Our target was a transglycosylase from Lactobacillaceae, possibly a single domain of the full protein. Its site was a helix and the adjoining loop near the C-terminus, together with a helical patch from earlier in the chain.

The target sequence: MSKFKIKIATLLLLFGFSFGTLTDVTANLMPETTTTAQASSKVSKSQAKKIAEINKNLSKKQKAAKKWIAKRESGYNYSARNGRCYGRYQLLKSYLHGDYSPANQERVANNYVSGRYGTWTKAKRFWQSHHWY

The starting binder, an antibody Fv: VH: DVQLQESGPSLVKPSQTLSLTCSVTGDINENFVVSWIRKFPGNRLEYMGYVRHDGKTYYNPSLKSRISITRDTSKNQYYLDLNSVTTEDTATYYCANSAGEYWGQGTLVTVSA VL: DIVLTQSPATLSVTPGNSVSLSCRASQSIDDDLHWYQQKSHESPRLLIKYANEPLSGIPSRFSGSGSGTDFTLSINSVETEDFGMYFCQQIDSRLRTFGGGTKLEIK

Predicted structure:
Amino acid sequence: MSKFKIKIATLLLLFGFSFGTLTDVTANLMPETTTTAQASSKVSKSQAKKIAEINKNLSKKQKAAKKWIAKRESGYNYSARNGRCYGRYQLLKSYLHGDYSPANQERVANNYVSGRYGTWTKAKRFWQSHHWY
Amino acid sequence: DVQLQESGPSLVKPSQTLSLTCSVTGDINENFVVSWIRKFPGNRLEYMGYVRHDGKTYYNPSLKSRISITRDTSKNQYYLDLNSVTTEDTATYYCANSAGEYWGQGTLVTVSA
Amino acid sequence: DIVLTQSPATLSVTPGNSVSLSCRASQSIDDDLHWYQQKSHESPRLLIKYANEPLSGIPSRFSGSGSGTDFTLSINSVETEDFGMYFCQQIDSRLRTFGGGTKLEIK
């Protein structure tokens, strides 16, 4: 629950505007139920290609910071559940708007960090001081 | 304009619990995170863990069965309990903010029979 | 655990001369390295954060460099108040670790 207040306040402002620009999501994209590690190992070739495109404009340093946060938030697991938070970056479920796919998680995480911190490197430094982002 | 100060006993007997308080004054908010660090004789520093304002903690795995870090947000006080101490727990104990910008003065705790 | 190895253990210098202190990490930690100074009977003082970012109020003779595994703290024209212990700390892992320290002493 420790992330709840700040993620809601910040991301609601940003996601209110970007909600209509998110690409299509399928209501039937449900995470695999059992093991978190198994779910993260099952990223399809189609999803991997989308993820690469979504992250293409991040510098090597920004990609490293993004991965750093993913490790601490979920152990890289796209199906991690923690209360109202979901997935690799532990975003509020409402921010995903019913699309739990790895690609959408990557896109929404980029938008969240851009809006709140500007860069993934700044988000990482915030995490290092506060132990959440 | 933030100040931290450790308090507690300077002498603890083996097998007892070492209990310390960190009192924080100044302009802090609910995002303030307190870490405990100790310095052994011989200048070795060891990170012990932290507590967030919401009570969530992290502990050094080497201490995990013996350590508890808690807080009272109404008093701006943060607590370290270390159970079952031995003479090897003799050290100067510090509290600090997790960014490392503000440190208490440190308190020497000797574990001796 | 990420091990930080500081060298030399002791560095003797005449005031006015310049020195470099080394910190080596057992694995890459990008720029997640802080430098602290600790004088006798004082608490640690954060000098340099993120390898090369001095805190406000730190004398300009202090600078940091490096990334990955090899890091350096440089002190140009050492002053008498600079003598004491210097520690590096990594903040890449959740378990933060410190180097063993370098004692800077008068020659």

None of these binders was made or tested; every structure and outcome was computed. Numbering ran sequentially along each chain, with binder residues marked heavy or light.

At the start, the light chain met target W68, R72, K124, R125 and Q128, while the heavy chain met target H130, H131 and W132.

## Design 1: heavy N31K + T57K

Heavy N31 rested against target H130, and heavy T57 had no steady partner. The pair of substitutions boosted predicted affinity and became the running best. Heavy K31 lay against target L11, L12 and W132, hydrogen-bonding to the I8 backbone and, through its own backbone, to W132. The binder also shifted, bringing heavy S98 and A99 onto target S129 through H131. The longer side chain at heavy 31 probably helped, though neither substitution was tried alone.

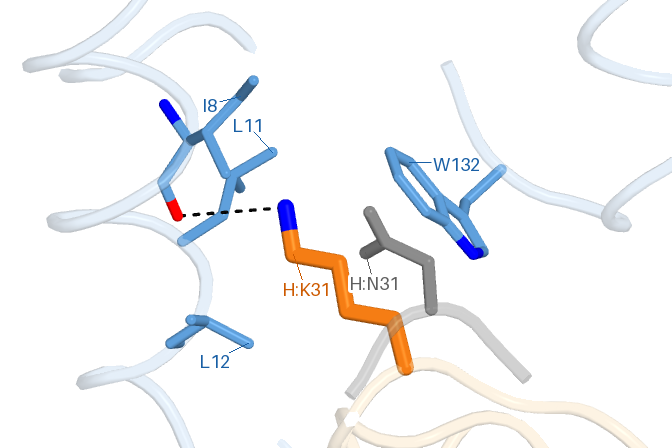
Heavy N31K, with the old side chain in gray, the new in orange, and target I8, L11, L12 and W132 in blue. Throughout, dashed lines are the polar contacts of just the one model drawn; the text goes by what most predictions agree on, which may be fewer bonds.

## Design 2: heavy S98L

Heavy S98 touched target H130 and H131 and hydrogen-bonded to the latter. In the model, leucine rendered the binder far less sticky. No reliable pose emerged, so we could only infer that a bulky, nonpolar group suited this polar spot poorly.

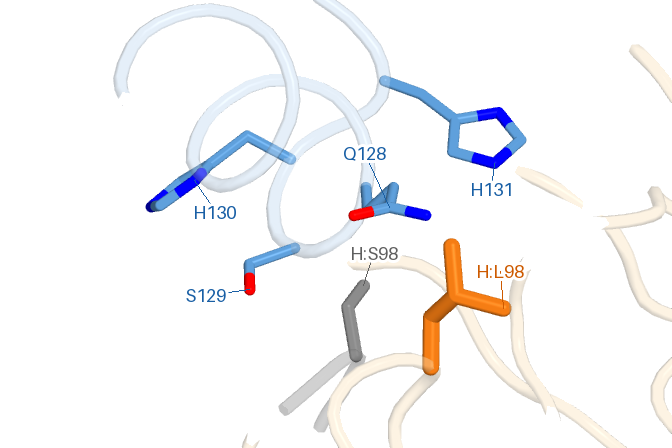
Heavy S98L beside target Q128 through H131.

## Design 3: heavy G55F + A99T

Heavy G55 grazed target S18 and F19, while heavy A99 lay against target S129, their backbones hydrogen-bonded. Predicted binding dropped. Heavy F55 found no steady partner, and heavy T99 still touched S129 but lost the bond. Branched threonine may have hindered the close backbone approach, although the phenylalanine could also have been responsible.

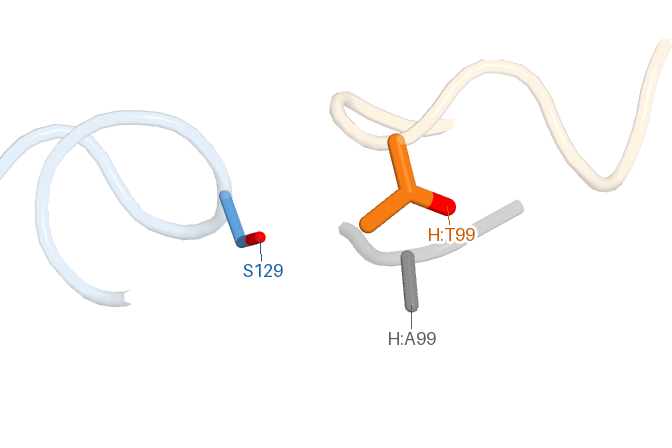
Heavy A99T beside target S129.

## Design 4: heavy Y58G

Heavy Y58, in CDR-H2, had no lasting contact with the target. The computed verdict on glycine was a neutral change, and the running best stayed. Heavy G58 made no contact either, suggesting the ring was dispensable. Elsewhere, heavy K31 and V33 gained target H130 while heavy S98 and A99 lost contacts.

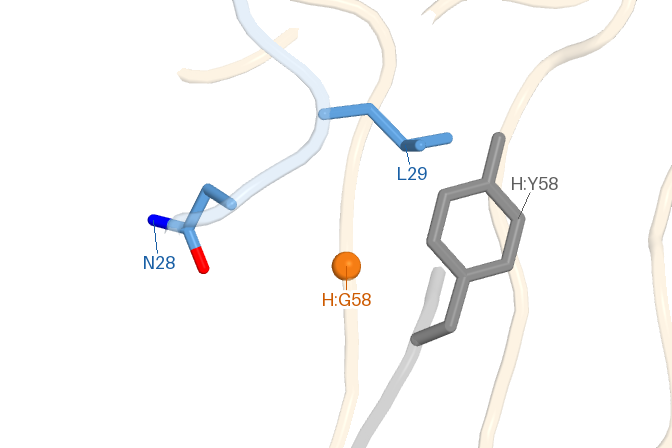
Heavy Y58G with target N28 and L29.

## Design 5: heavy K56R

Heavy K56 formed a salt bridge with target E73 and hydrogen-bonded to its backbone. With arginine, binding was predicted to be better, and this became the running best. Heavy R56 kept both interactions and reached target N82, while heavy S98 gained a bond to the target H130 backbone. Arginine's broad, flat tip probably added contact while preserving the charge pairing.

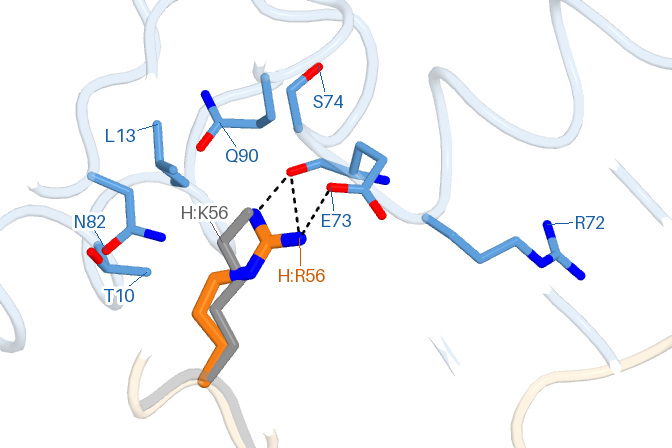
Heavy K56R among target R72, E73, S74, N82 and Q90.

## Design 6: light D32N

Light D32 made a salt bridge with target K124 and a hydrogen bond to Q128. Basically, asparagine pushed predicted binding downward. Light N32 only brushed Q128, and the bridge was gone. Since the two side chains were similar in size, the missing charge was the likely cause.

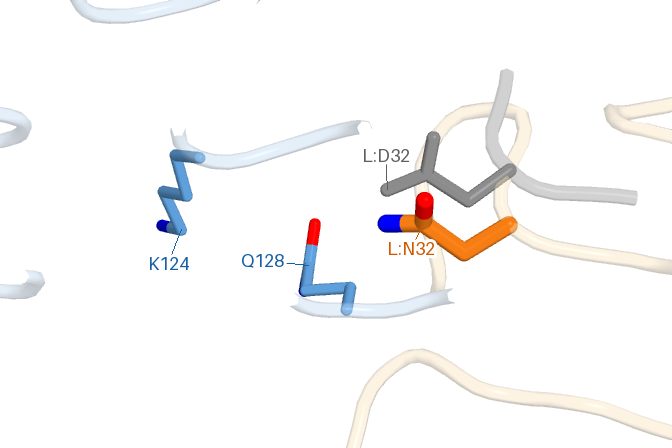
Light D32N with target K124 and Q128.

## Design 7: light E53Y

Light E53 formed a salt bridge with target R125. The tyrosine substitution severely compromised predicted affinity. Light Y53 had no steady partner, and heavy Y47, R52 and R56 each lost a contact as the binder moved. That charge pair may have helped orient the whole Fv.

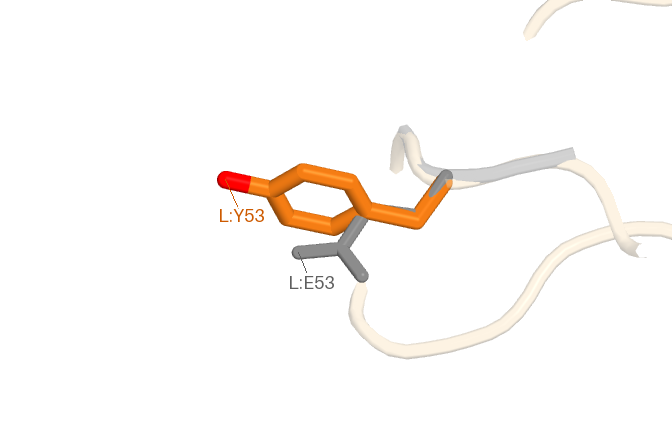
Light E53Y, with no target residue near enough to draw.

## Design 8: heavy S98N + A99N

Heavy S98 hydrogen-bonded to target H131 and the H130 backbone, and heavy A99 paired backbones with target S129. Two asparagines left the modelled binder far less sticky. It could not be placed with confidence, so contacts offered no explanation. Crowding in CDR-H3 was plausible, as both side chains had grown.

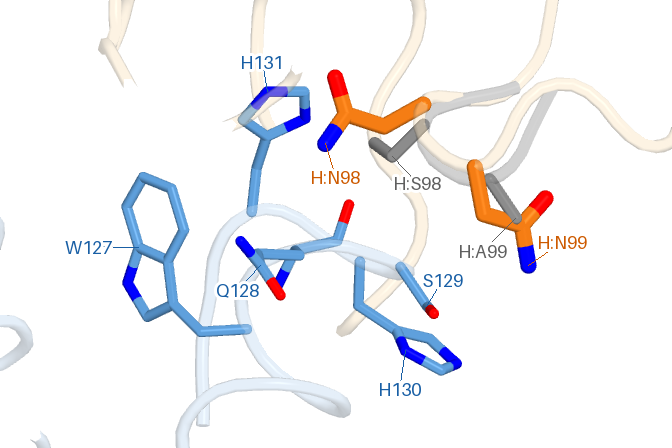
Heavy S98N + A99N laid onto the earlier pose, beside target W127 through H131.

## Design 9: light D32S + D92Y

Light D32 held target K124 and Q128, while the light D92 backbone hydrogen-bonded to target W68 and R72. Computed binding fell. Both new residues merely skimmed Q128. Removing two acids near a basic stretch of the target probably hurt, though their shares could not be separated.

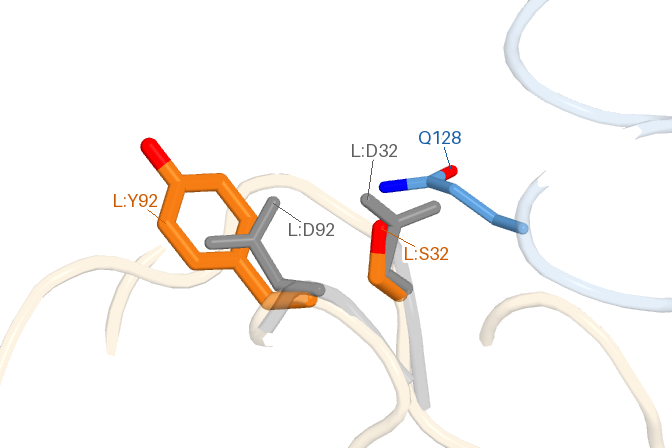
Light D32S + D92Y with target Q128.

## Design 10: heavy A99S + light R94I

Heavy A99 sat against target S129, backbone bonded to backbone, and light R94 grazed target R72. The prediction here was an improvement, and both substitutions entered the running best. The pose shifted, but both positions kept the same contacts, which left the gain unexplained. Removing a positive charge near target R72 may have eased repulsion, but neither change was isolated.

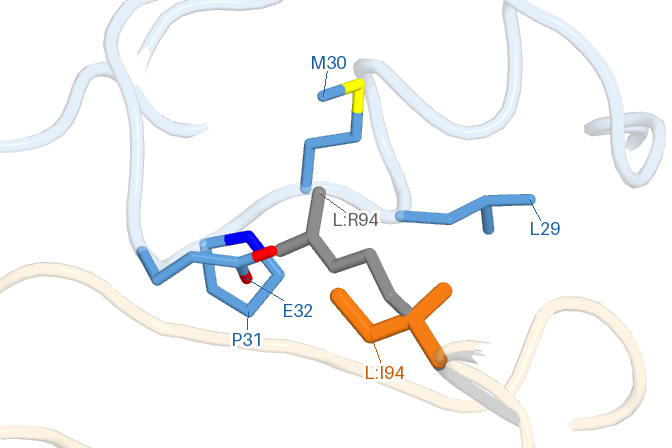
Light R94I with target L29 through E32.

## Design 11: heavy H53F + S98A

Heavy H53 had no steady partner, whereas heavy S98 hydrogen-bonded to target H130 and H131. With these substitutions, binding was expected to be poorer. Heavy F53 settled against target W132. Heavy A98 still touched both histidines but bonded to neither, and light R96 lost its bond to H131. The new aromatic contact apparently could not offset those losses.

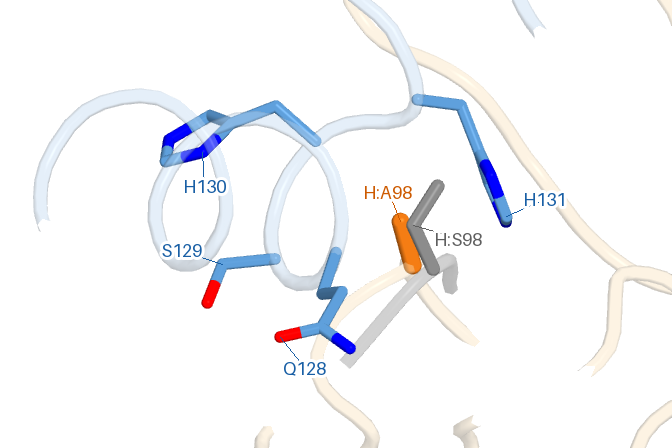
Heavy S98A beside target Q128 through H131.

## Design 12: heavy R52M + G55A

Heavy R52 formed a salt bridge with target E73, bonded to the H131 backbone and leaned on W132; heavy G55 now had no steady contact. In short, the pair pushed modelled binding downward. Heavy M52 kept only the W132 contact, and heavy A55 added none. Methionine seemed to replace arginine's bulk but not its polar work, though the alanine may also have mattered.

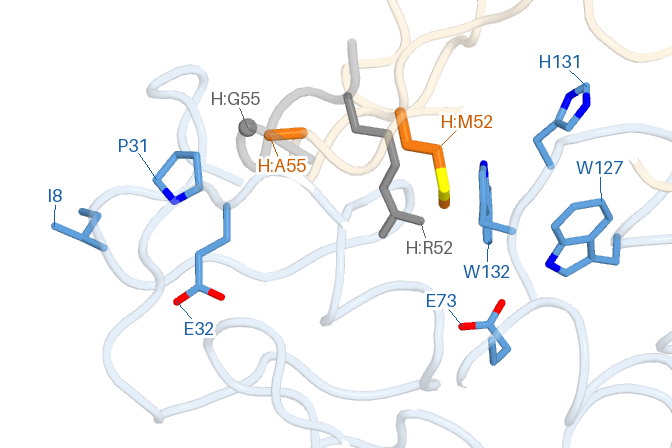
Heavy R52M + G55A with target residues including E73, H131 and W132.

## Design 13: heavy S98A

Heavy S98, nestled against target S129 through H131, now changed alone. The alanine substitution compromised predicted affinity. Its hydrogen bonds to both histidines again vanished, as did the one from light R96 to target H131. Taken with the leucine and asparagine designs, this suggested that the position needed both small size and a hydroxyl.

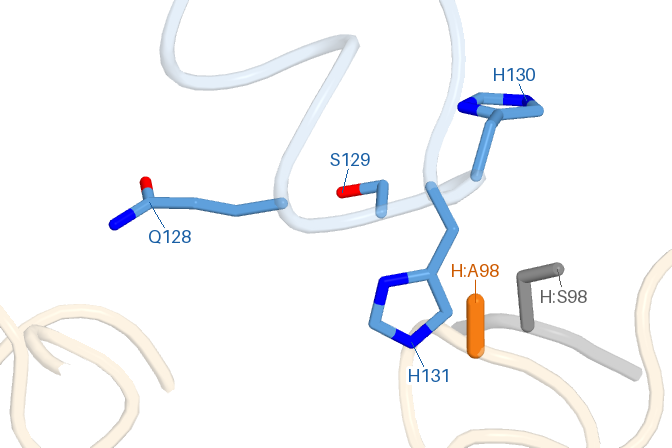
Heavy S98A with target Q128, S129, H130 and H131.

## Design 14: heavy Y58I + light Y50H

Heavy Y58 had no stable contact, while light Y50 lay against target R125 and hydrogen-bonded to Q128. The pair made the modelled binder about as sticky as before and was not kept. Heavy I58 remained unengaged, and light H50 retained only the R125 contact. A ring against that arginine perhaps mattered more than the hydrogen bond.

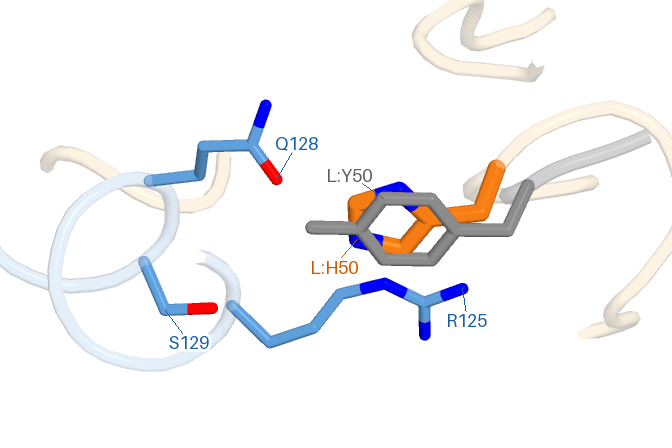
Light Y50H with target R125, Q128 and S129.

## Design 15: heavy V33S

Heavy V33 by now rested on target H131. Given serine, predicted binding dropped sharply. Heavy S33 still touched H131 and even hydrogen-bonded to it, but heavy Y47 lost its own bond to that histidine, and heavy K31 lost its bond to target W132. Valine's nonpolar bulk probably held this loop where its other partners could reach it.

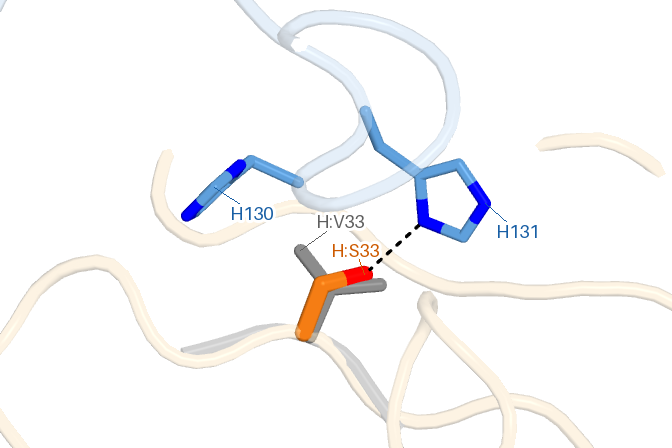
Heavy V33S beside target H130 and H131.

## Design 16: heavy K57M + Y59V

Heavy K57 skimmed target M30 through E32, and heavy Y59 had no steady partner. The computed result was a neutral change, so the running best stood. Heavy M57 made backbone hydrogen bonds with target N28 and M30 and touched L29, while heavy V59 stayed unengaged. That stretch of the target may have been too mobile for extra contacts to pay.

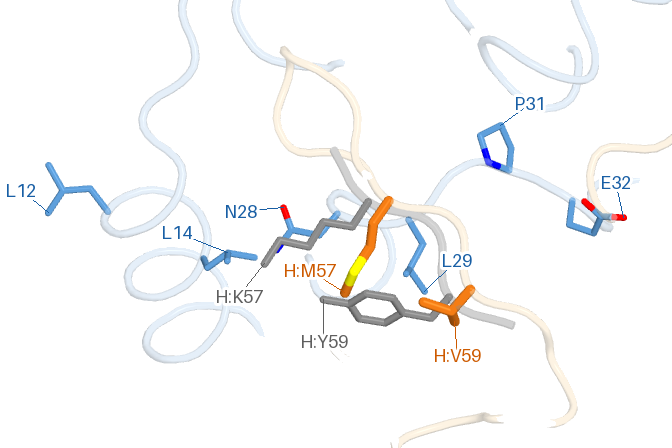
Heavy K57M + Y59V with target residues including N28, L29, P31 and E32.

## Design 17: heavy E30K + Y58F

Neither heavy E30 nor heavy Y58 steadily touched the target. With both replaced, binding was predicted to be comparable, and the pair was not carried forward. Neither new residue found a partner, which probably explained why even a charge reversal was tolerated.

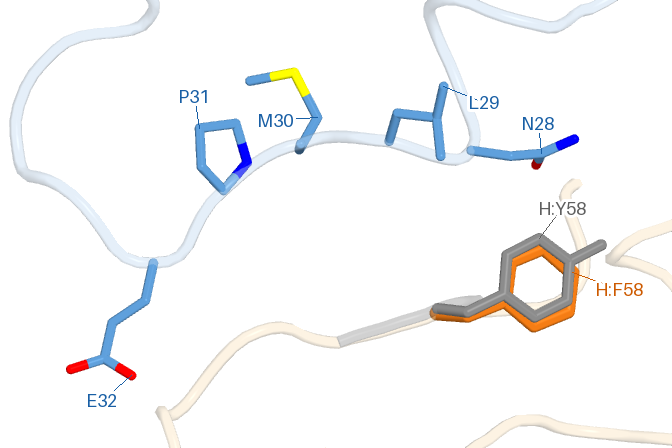
Heavy Y58F with target N28 through E32.

## What the predictions favored

The overall best was design 10, carrying heavy N31K + K56R + T57K + A99S and light R94I. It was predicted to bind far better than the start, with a confidently modelled interface.

Its sequence: VH: DVQLQESGPSLVKPSQTLSLTCSVTGDINEKFVVSWIRKFPGNRLEYMGYVRHDGRKYYNPSLKSRISITRDTSKNQYYLDLNSVTTEDTATYYCANSSGEYWGQGTLVTVSA VL: DIVLTQSPATLSVTPGNSVSLSCRASQSIDDDLHWYQQKSHESPRLLIKYANEPLSGIPSRFSGSGSGTDFTLSINSVETEDFGMYFCQQIDSILRTFGGGTKLEIK

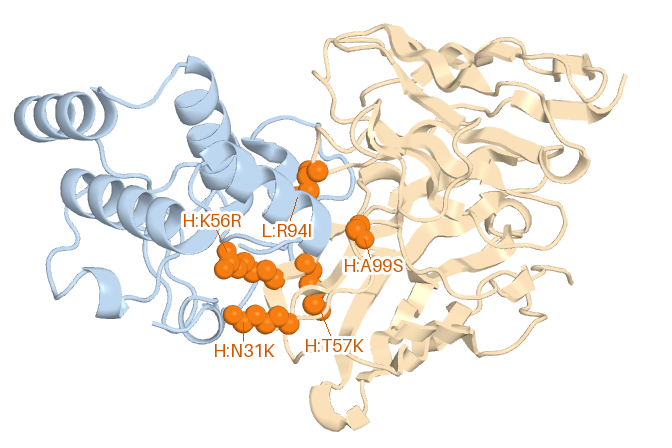
The final complex, with the target in pale blue, the binder in pale orange, and side chains changed from the start as orange spheres.

On the light chain, the predictions favored acids facing the target's basic helix: light D32 and D92 at K124, and light D31 and E53 at R125. Single substitutions supported light D32 and E53 most directly. At light 50, either tyrosine or histidine appeared to serve.

On the heavy chain, they favored arginines at 52 and 56 facing target E73, and a close fit around target S129 through W132. That fit came from lysine at heavy 31, nonpolar valine at heavy 33, serine at heavy 98 and a small, unbranched residue at heavy 99, with heavy Y47 and light R96 also bonding to target H131. Heavy 30 and 57 through 59 tolerated the changes tried.

The predictions argued against neutralizing the salt bridges, putting bulky residues at heavy 98 or 99, removing the heavy S98 hydroxyl, or trading the nonpolar bulk of heavy V33 for a hydrogen bond.